# Antibody edits against a DeoR-type helix-turn-helix protein

The target is an HTH deoR-type domain-containing protein from Enterobacteriaceae, possibly represented here by one domain. Its site consists mostly of loops, including both ends of the chain, with some helix and strand.

Target sequence: MYKSGRLSRLSGRQVTLLNITLAEPSKKYSTAGVAEALGVSDNTARNDLRTLARENLLTEISENDLKTVFKVSWDLN

Starting antibody Fv: VH: EVQLVESGGGLVQPGGSLRLSCAASGFSLSTYAIHWVRQAPGKGLEWVAVVKDSIGITNYADSVKGRFTISADTSKNTAYLQMNSLRAEDTAVYYCSRYDDSGGDIKQYWGQGTLVTVSS VL: DIQMTQSPSSLSASVGDRVTITCRASQDIDDYLAWYQQKPGKAPKLLIYSATTLQSGVPSRFSGSRSGTDFTLTISSLQPEDFATYYCQQKDVSRRSSTFGQGTKVEIK

Backbone model:
Amino acid sequence: MYKSGRLSRLSGRQVTLLNITLAEPSKKYSTAGVAEALGVSDNTARNDLRTLARENLLTEISENDLKTVFKVSWDLN
Amino acid sequence: EVQLVESGGGLVQPGGSLRLSCAASGFSLSTYAIHWVRQAPGKGLEWVAVVKDSIGITNYADSVKGRFTISADTSKNTAYLQMNSLRAEDTAVYYCSRYDDSGGDIKQYWGQGTLVTVSS
Amino acid sequence: DIQMTQSPSSLSASVGDRVTITCRASQDIDDYLAWYQQKPGKAPKLLIYSATTLQSGVPSRFSGSRSGTDFTLTISSLQPEDFATYYCQQKDVSRRSSTFGQGTKVEIK
């Protein structure tokens, strides 16, 4: 089905997460919020978010109180 | 060191075709989007097209839709802009560019540009 | 299609002046707006991204602001090296497209 390339590196859940972020691209996403939205553990949500960030689809941001959030990457658009 | 080098510009008659290349080094095209931006002599900037090969995204400015096709060849680490049905208003310097937002700050890289002249 | 209306198209100013350039988006683009400086014969240089964030290495006399769909680039005290043409750029994340404003040429008075 898929040729070799970056598209085969995303799970169906990770594609779902990407589509959620694209529907509200200005929103910042926390691990806890994504875990709740996807019905997964915090660790799974963190892995999904960081996978998308590694592919330069999201940008990881440190907030003032040492929280980490994610936003749609500038590169994506 | 990140570099982008455009090539393939030249003189072409209206209705003709030309293929521009954007050769990338220092990074993989499979991870980053490549944009084409053009500037007609004495005029402003115009965004033309984007490709992000890893997720199958392409898009075009309305002024070039149906005539231009952007693509990427990751094995050659090169993006292409195939320009068909060229018109005088397509005369411009064509730049390719890339963002890098992985380091907590956004940097942008540009090539030197390649001139396309569409004239009878 | 999102249109960017940039004004003025040109202005004349003296070293030390405060310069203000505006862009208005035809619809909500959140903070997905960038400002660029371009000097003749050179590729554009990114100054500000996400409407208000100064790119590292850009002097602090440059600033960006947003009020709804109105965006402003301000140079608080114009320097000789700031005479250039400035462009805003919107990025339509949903459609994966982009539009530049028509540009503002800042000339020496």

Numbering runs sequentially along each chain. Antibody residues are marked VH or VL, and unmarked residues belong to the target. Every structure and every gain, loss or tie is a computational estimate, not a measurement. Each trial is compared with the baseline, the best design so far.

## VH Ile106Val + VL Asp31Glu

What follows from shortening a CDR-H3 side chain and lengthening one in CDR-L1? Predicted binding is unchanged. Valine packs against Trp74 as isoleucine does, and either acid only grazes Lys71. Neither edit is kept.

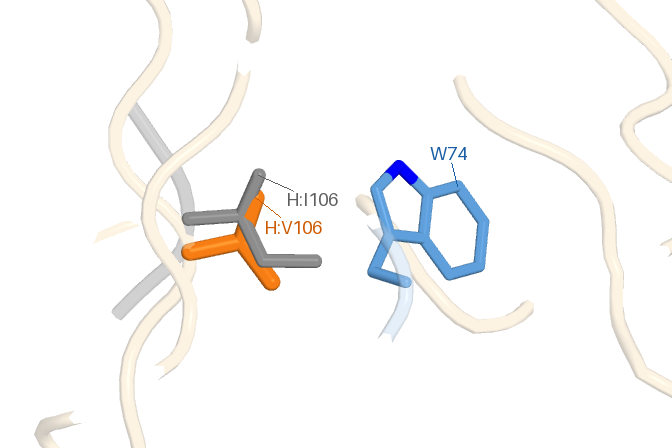
VH Ile106Val beside Trp74, with the old side chain gray, the new one orange and the target blue. Only one of the repeated predictions is pictured each time, with dashes for its possible hydrogen bonds; some don't hold up in repeat predictions, and the text doesn't count them.

## VH Ser30Ile + VH Thr31Gln

How do two larger CDR-H1 residues fare? Predicted binding stays about level, so the baseline stands. VH Ile30 brushes Arg9, where serine has no steady contact. VH Gln31 replaces threonine's glancing contacts with a hydrogen bond to Asn56, made through its backbone.

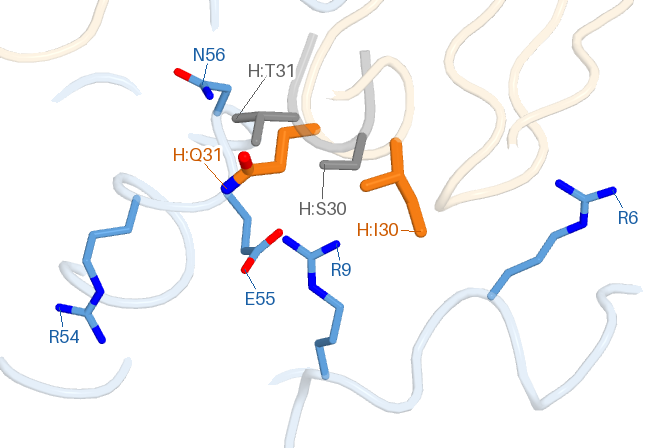
VH Ser30Ile + VH Thr31Gln with Arg6, Arg9, Arg54, Glu55 and Asn56.

## VH Ser54Ile + VH Ile106Ser + VL Tyr32Asp

What happens when CDR-H2, CDR-H3 and CDR-L1 change together? The variant is predicted to bind worse and is dropped. It has no reliable pose. In the baseline, VH Ser54 skims Arg6 and Leu7, while VH Ile106 and VL Tyr32 both pack against Trp74. Two small polar replacements may leave that ring poorly covered.

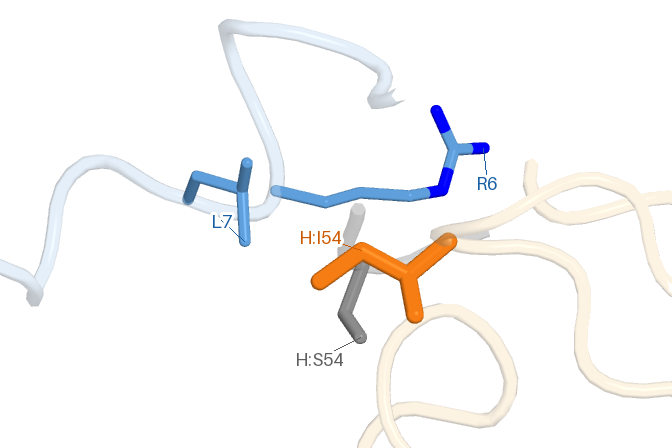
VH Ser54Ile near Arg6 and Leu7.

## VH Ser54Asp + VL Tyr32Ser

What about an acid in CDR-H2 and a serine in CDR-L1? The pair is expected to hurt, and is discarded without a trustworthy pose. VL Tyr32 hydrogen-bonds to the Pro25 backbone and lies against Pro25, Lys71 and Trp74. Serine probably cannot span that surface, though the VH edit may contribute.

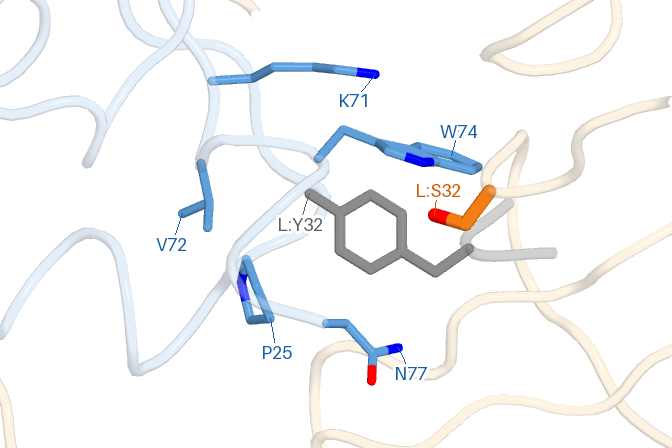
VL Tyr32Ser with Pro25, Lys71, Val72, Trp74 and Asn77.

## VH Ile106Phe + VL Val93Ile

Is there room for more bulk in both CDR3 loops? Predicted binding is reduced, and the baseline remains. The original residues sit against Trp74 (VH Ile106) and against Pro25 and Asn77 (VL Val93). Crowding is plausible, but the variant's placement is too uncertain to tell.

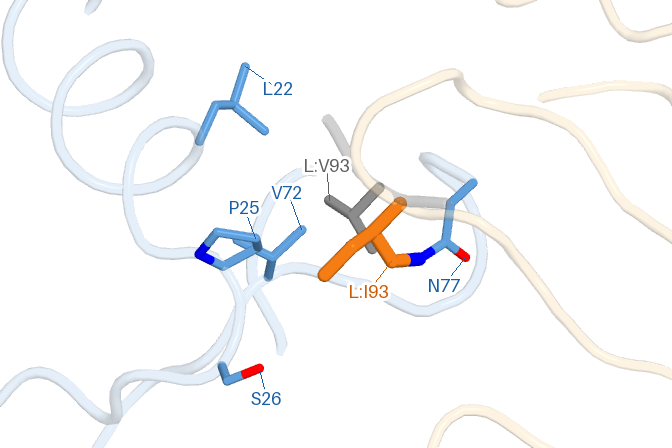
VL Val93Ile with Leu22, Pro25, Ser26, Val72 and Asn77.

## VL Ser97Arg

Does an extra positive charge in CDR-L3 matter? Predicted binding is essentially unchanged. Neither serine nor arginine makes steady contact with the target, which probably explains the tie. Serine stays.

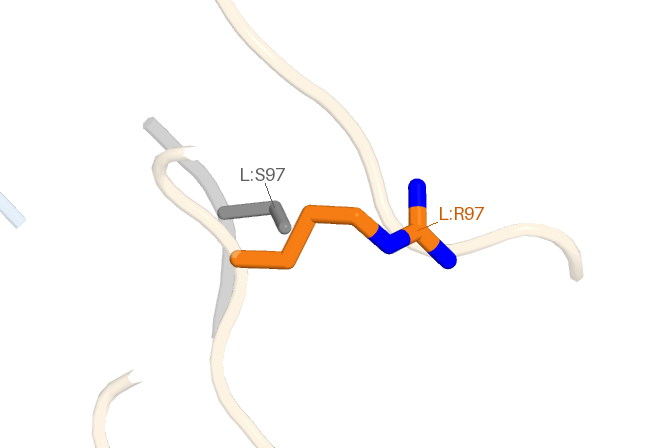
VL Ser97Arg, with no target residue close enough to draw.

## VL Ser50Met

What does methionine do in CDR-L2? The variant is predicted to bind about as well, and is not adopted. Methionine packs against Trp74, which serine only grazes. VL Ser94 and VL Ser97 gain hydrogen bonds to Leu22 and Asn77, but VL Val93 loses Asn77 and VL Arg96 loses Leu76, perhaps offsetting the gains.

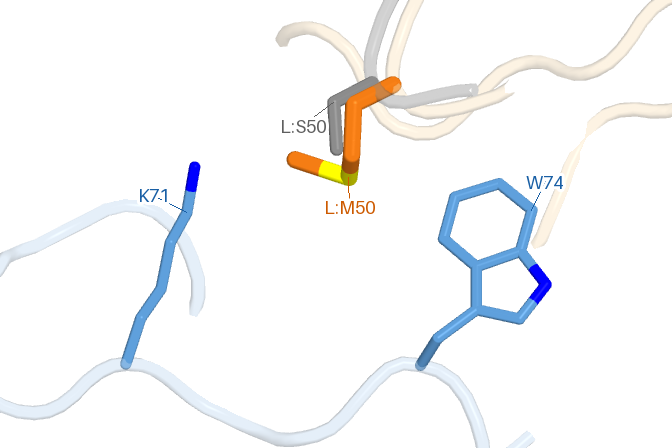
VL Ser50Met beside Lys71 and Trp74.

## VL Lys91Thr

Can threonine stand in for this CDR-L3 lysine? The edit is predicted to diminish binding, so lysine stays. Its long side chain lies against Trp74 and Asn77. The variant has no dependable pose, but short, branched threonine probably lacks the reach.

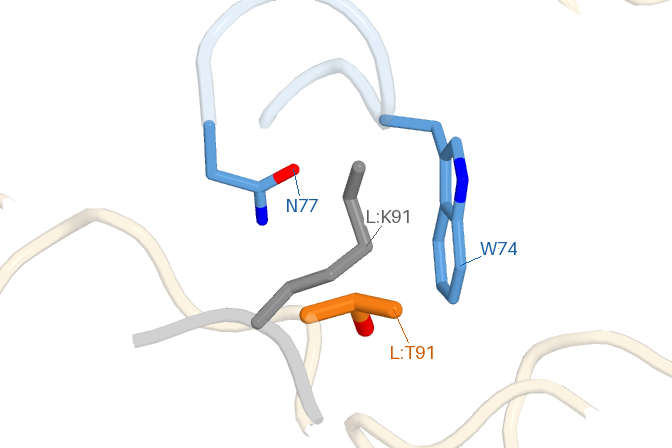
VL Lys91Thr overlaid on the baseline's pose, with Trp74 and Asn77.

## VH Ile55Leu + VH Tyr99Phe

How do conservative swaps in CDR-H2 and CDR-H3 fare? They are expected to hurt, and are set aside. VH Ile55 nestles against Leu7 and Leu57, and VH Tyr99 against Trp74 and Asp75. Altered branching or the missing hydroxyl could matter, but no convincing pose emerges to distinguish them.

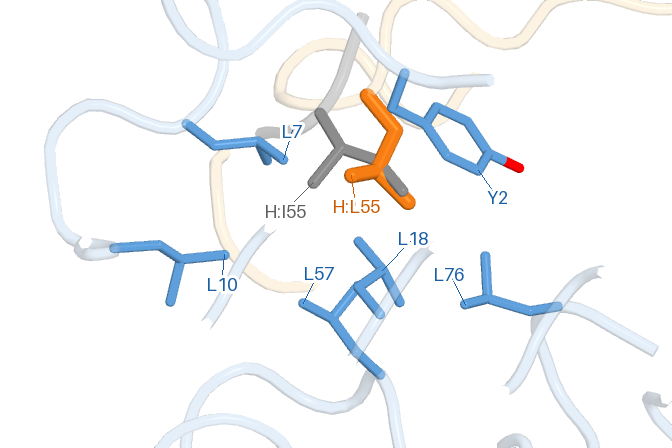
VH Ile55Leu among Tyr2, Leu7, Leu10, Leu18, Leu57 and Leu76.

## VH Ala33Asn + VH Asp101Tyr + VL Lys91Leu

What comes of editing CDR-H1, CDR-H3 and CDR-L3 at once? Predicted binding is reduced, the pose is unresolved, and the baseline holds. The VH Ala33 backbone bonds to Asp75, while VH Asp101 bonds to Thr59, Ser73 and the Trp74 backbone. Tyrosine may disrupt that polar network, and VL Lys91 is again removed, so the cause is ambiguous.

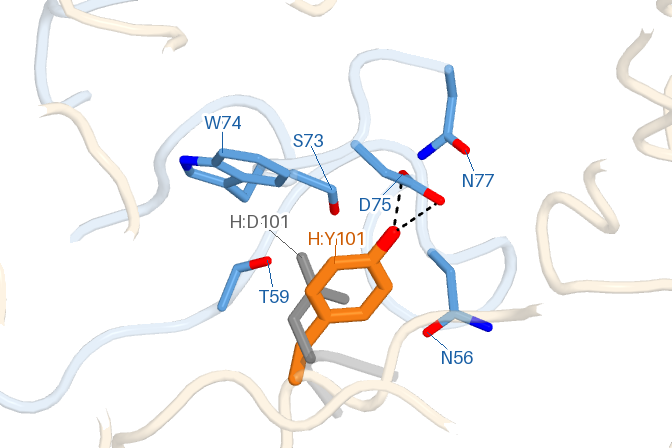
VH Asp101Tyr with Asn56, Thr59, Ser73, Trp74, Asp75 and Asn77.

## VH Ile57Leu + VL Arg96Lys

Do like-for-like edits in CDR-H2 and CDR-L3 register? Predicted binding holds steady, and neither is retained. VH Leu57 adds a light touch on Tyr2, and VL Lys96 packs against Tyr2 instead of Leu76. VH Thr31 gains a bond to Asn56, while VH Tyr99 loses Asp75 and VL Val93 loses Asn77.

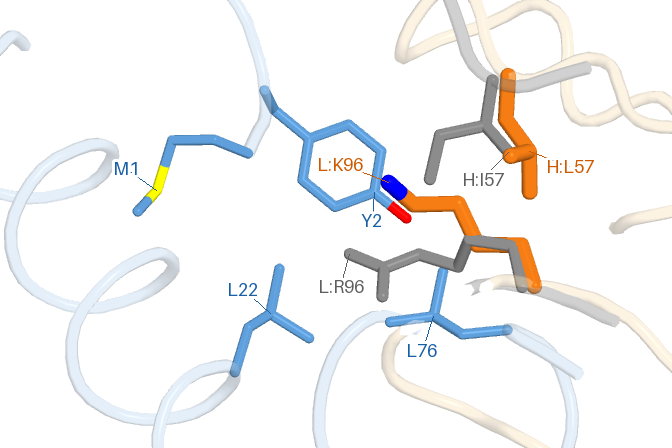
VH Ile57Leu + VL Arg96Lys with Met1, Tyr2, Leu22 and Leu76.

## VH Ser30Gln

What does a longer polar residue do in CDR-H1? Predicted binding is about the same, so serine remains. Like isoleucine earlier, glutamine merely brushes Arg9, suggesting a peripheral position. VL Arg96 slips off Leu76.

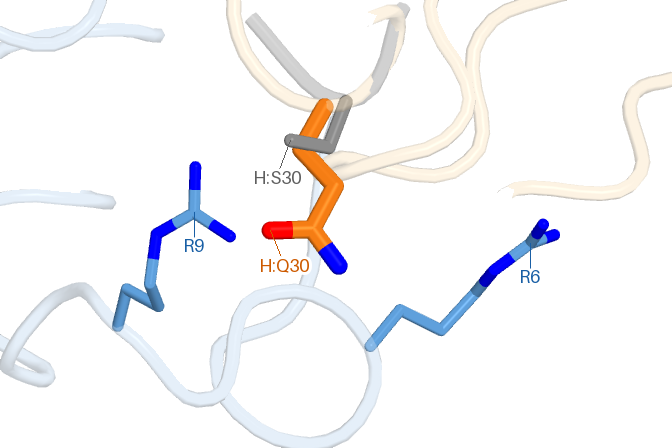
VH Ser30Gln near Arg6 and Arg9.

## VL Tyr32Arg

How does arginine compare with this CDR-L1 tyrosine? It is predicted to boost binding and enters the baseline. Arginine keeps the packing against Pro25 and Trp74, drops Lys71, and hydrogen-bonds to the backbone of Ser73 instead of Pro25. VL Arg96 loses Leu76. Unlike aspartate or serine, arginine can both cover a ring and reach backbone carbonyls, which may explain its advantage.

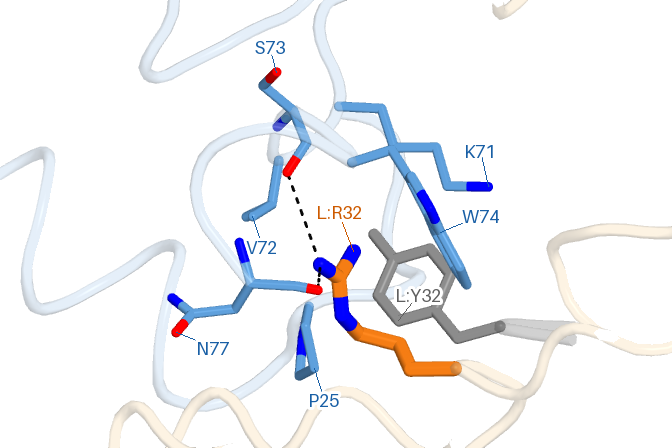
VL Tyr32Arg with Pro25, Lys71, Val72, Ser73, Trp74 and Asn77.

## VH Tyr32Asn + VH Lys52Arg

What about a smaller CDR-H1 residue with a CDR-H2 arginine? Predicted binding is improved, and both edits carry forward. VH Asn32 only grazes Asn56, where tyrosine packs. VH Arg52 keeps lysine's Asp75 salt bridge, Leu57 packing and Glu55 backbone bond, and adds a bond to the Asn56 backbone.

Elsewhere, VH His35 bonds to Asp75, VH Ile57 meets Leu7 and VL Arg32 bonds to the Trp74 backbone, while VH Asp101 loses its bonds to Ser73 and Trp74. Arginine's extra hydrogen-bond donors may help, but neither edit is tested alone.

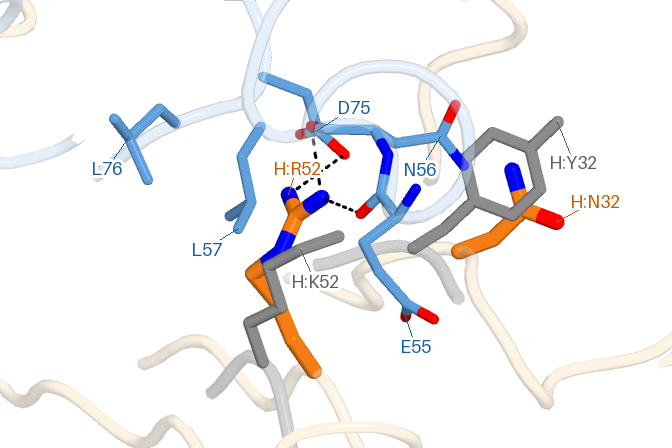
VH Tyr32Asn + VH Lys52Arg with Glu55, Asn56, Leu57, Asp75 and Leu76.

## VH Thr31Ser + VH Ser102Lys + VL Arg95Ser

What results from trimming CDR-H1 while moving a positive charge from CDR-L3 to CDR-H3? The combination is expected to help and becomes the baseline. The VH Ser31 backbone bonds to Asn56, which threonine only skims, and VH Ser54 now packs against Arg9. The other edited positions make no steady contact before or after. VL Asp30 loses a bond to Ser26, VL Asp31 a salt bridge to Lys71, and VL Arg32 its Pro25 packing. These contacts do not clearly explain the gain.

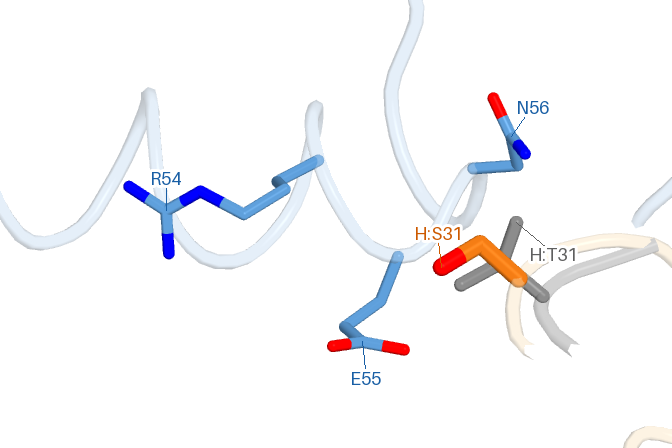
VH Thr31Ser with Arg54, Glu55 and Asn56.

## What this target wants

The best design carries VH Thr31Ser + VH Tyr32Asn + VH Lys52Arg + VH Ser102Lys + VL Tyr32Arg + VL Arg95Ser. It is predicted to bind far better than the start, with moderate confidence in its interface.

Its sequence: VH: EVQLVESGGGLVQPGGSLRLSCAASGFSLSSNAIHWVRQAPGKGLEWVAVVRDSIGITNYADSVKGRFTISADTSKNTAYLQMNSLRAEDTAVYYCSRYDDKGGDIKQYWGQGTLVTVSS VL: DIQMTQSPSSLSASVGDRVTITCRASQDIDDRLAWYQQKPGKAPKLLIYSATTLQSGVPSRFSGSRSGTDFTLTISSLQPEDFATYYCQQKDVSSRSSTFGQGTKVEIK

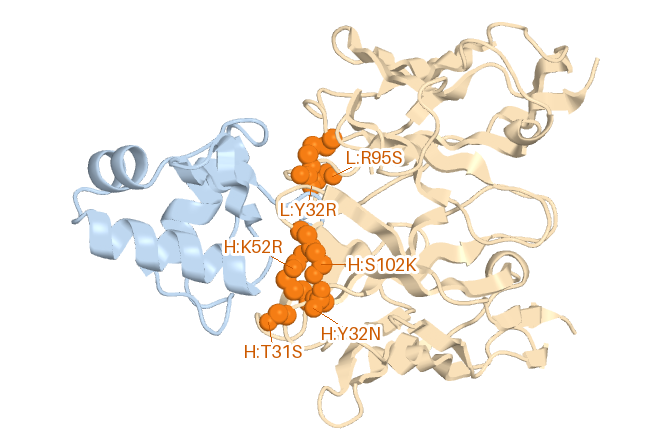
The whole complex, with the target pale blue, the antibody pale orange and changed side chains as orange spheres.

The predictions favor enclosing Trp74 with aromatic VH Tyr99 and VL Tyr49, small VL Ala34, a medium aliphatic residue at VH 106, and long VL Arg32 and VL Lys91. They also favor hydrogen-bond donors for the target's exposed backbone and for Asp75, supplied by VL Arg32, VH Arg52 and VH His35. Around this core, VH Asp101 bonds to Thr59, while hydrophobic VH Ile55 covers Leu57 and VL Val93 covers Leu22, Pro25 and Leu76.

The edits tried at VH 30, VL 50 and VL 97 offer no predicted gain. The clearest thing to avoid is shortening VL Lys91. Small polar residues at VL 32, serine or phenylalanine at VH 106, and replacing VH Ile55, VH Tyr99 or VH Asp101 also look unfavorable, though only combined edits support those warnings.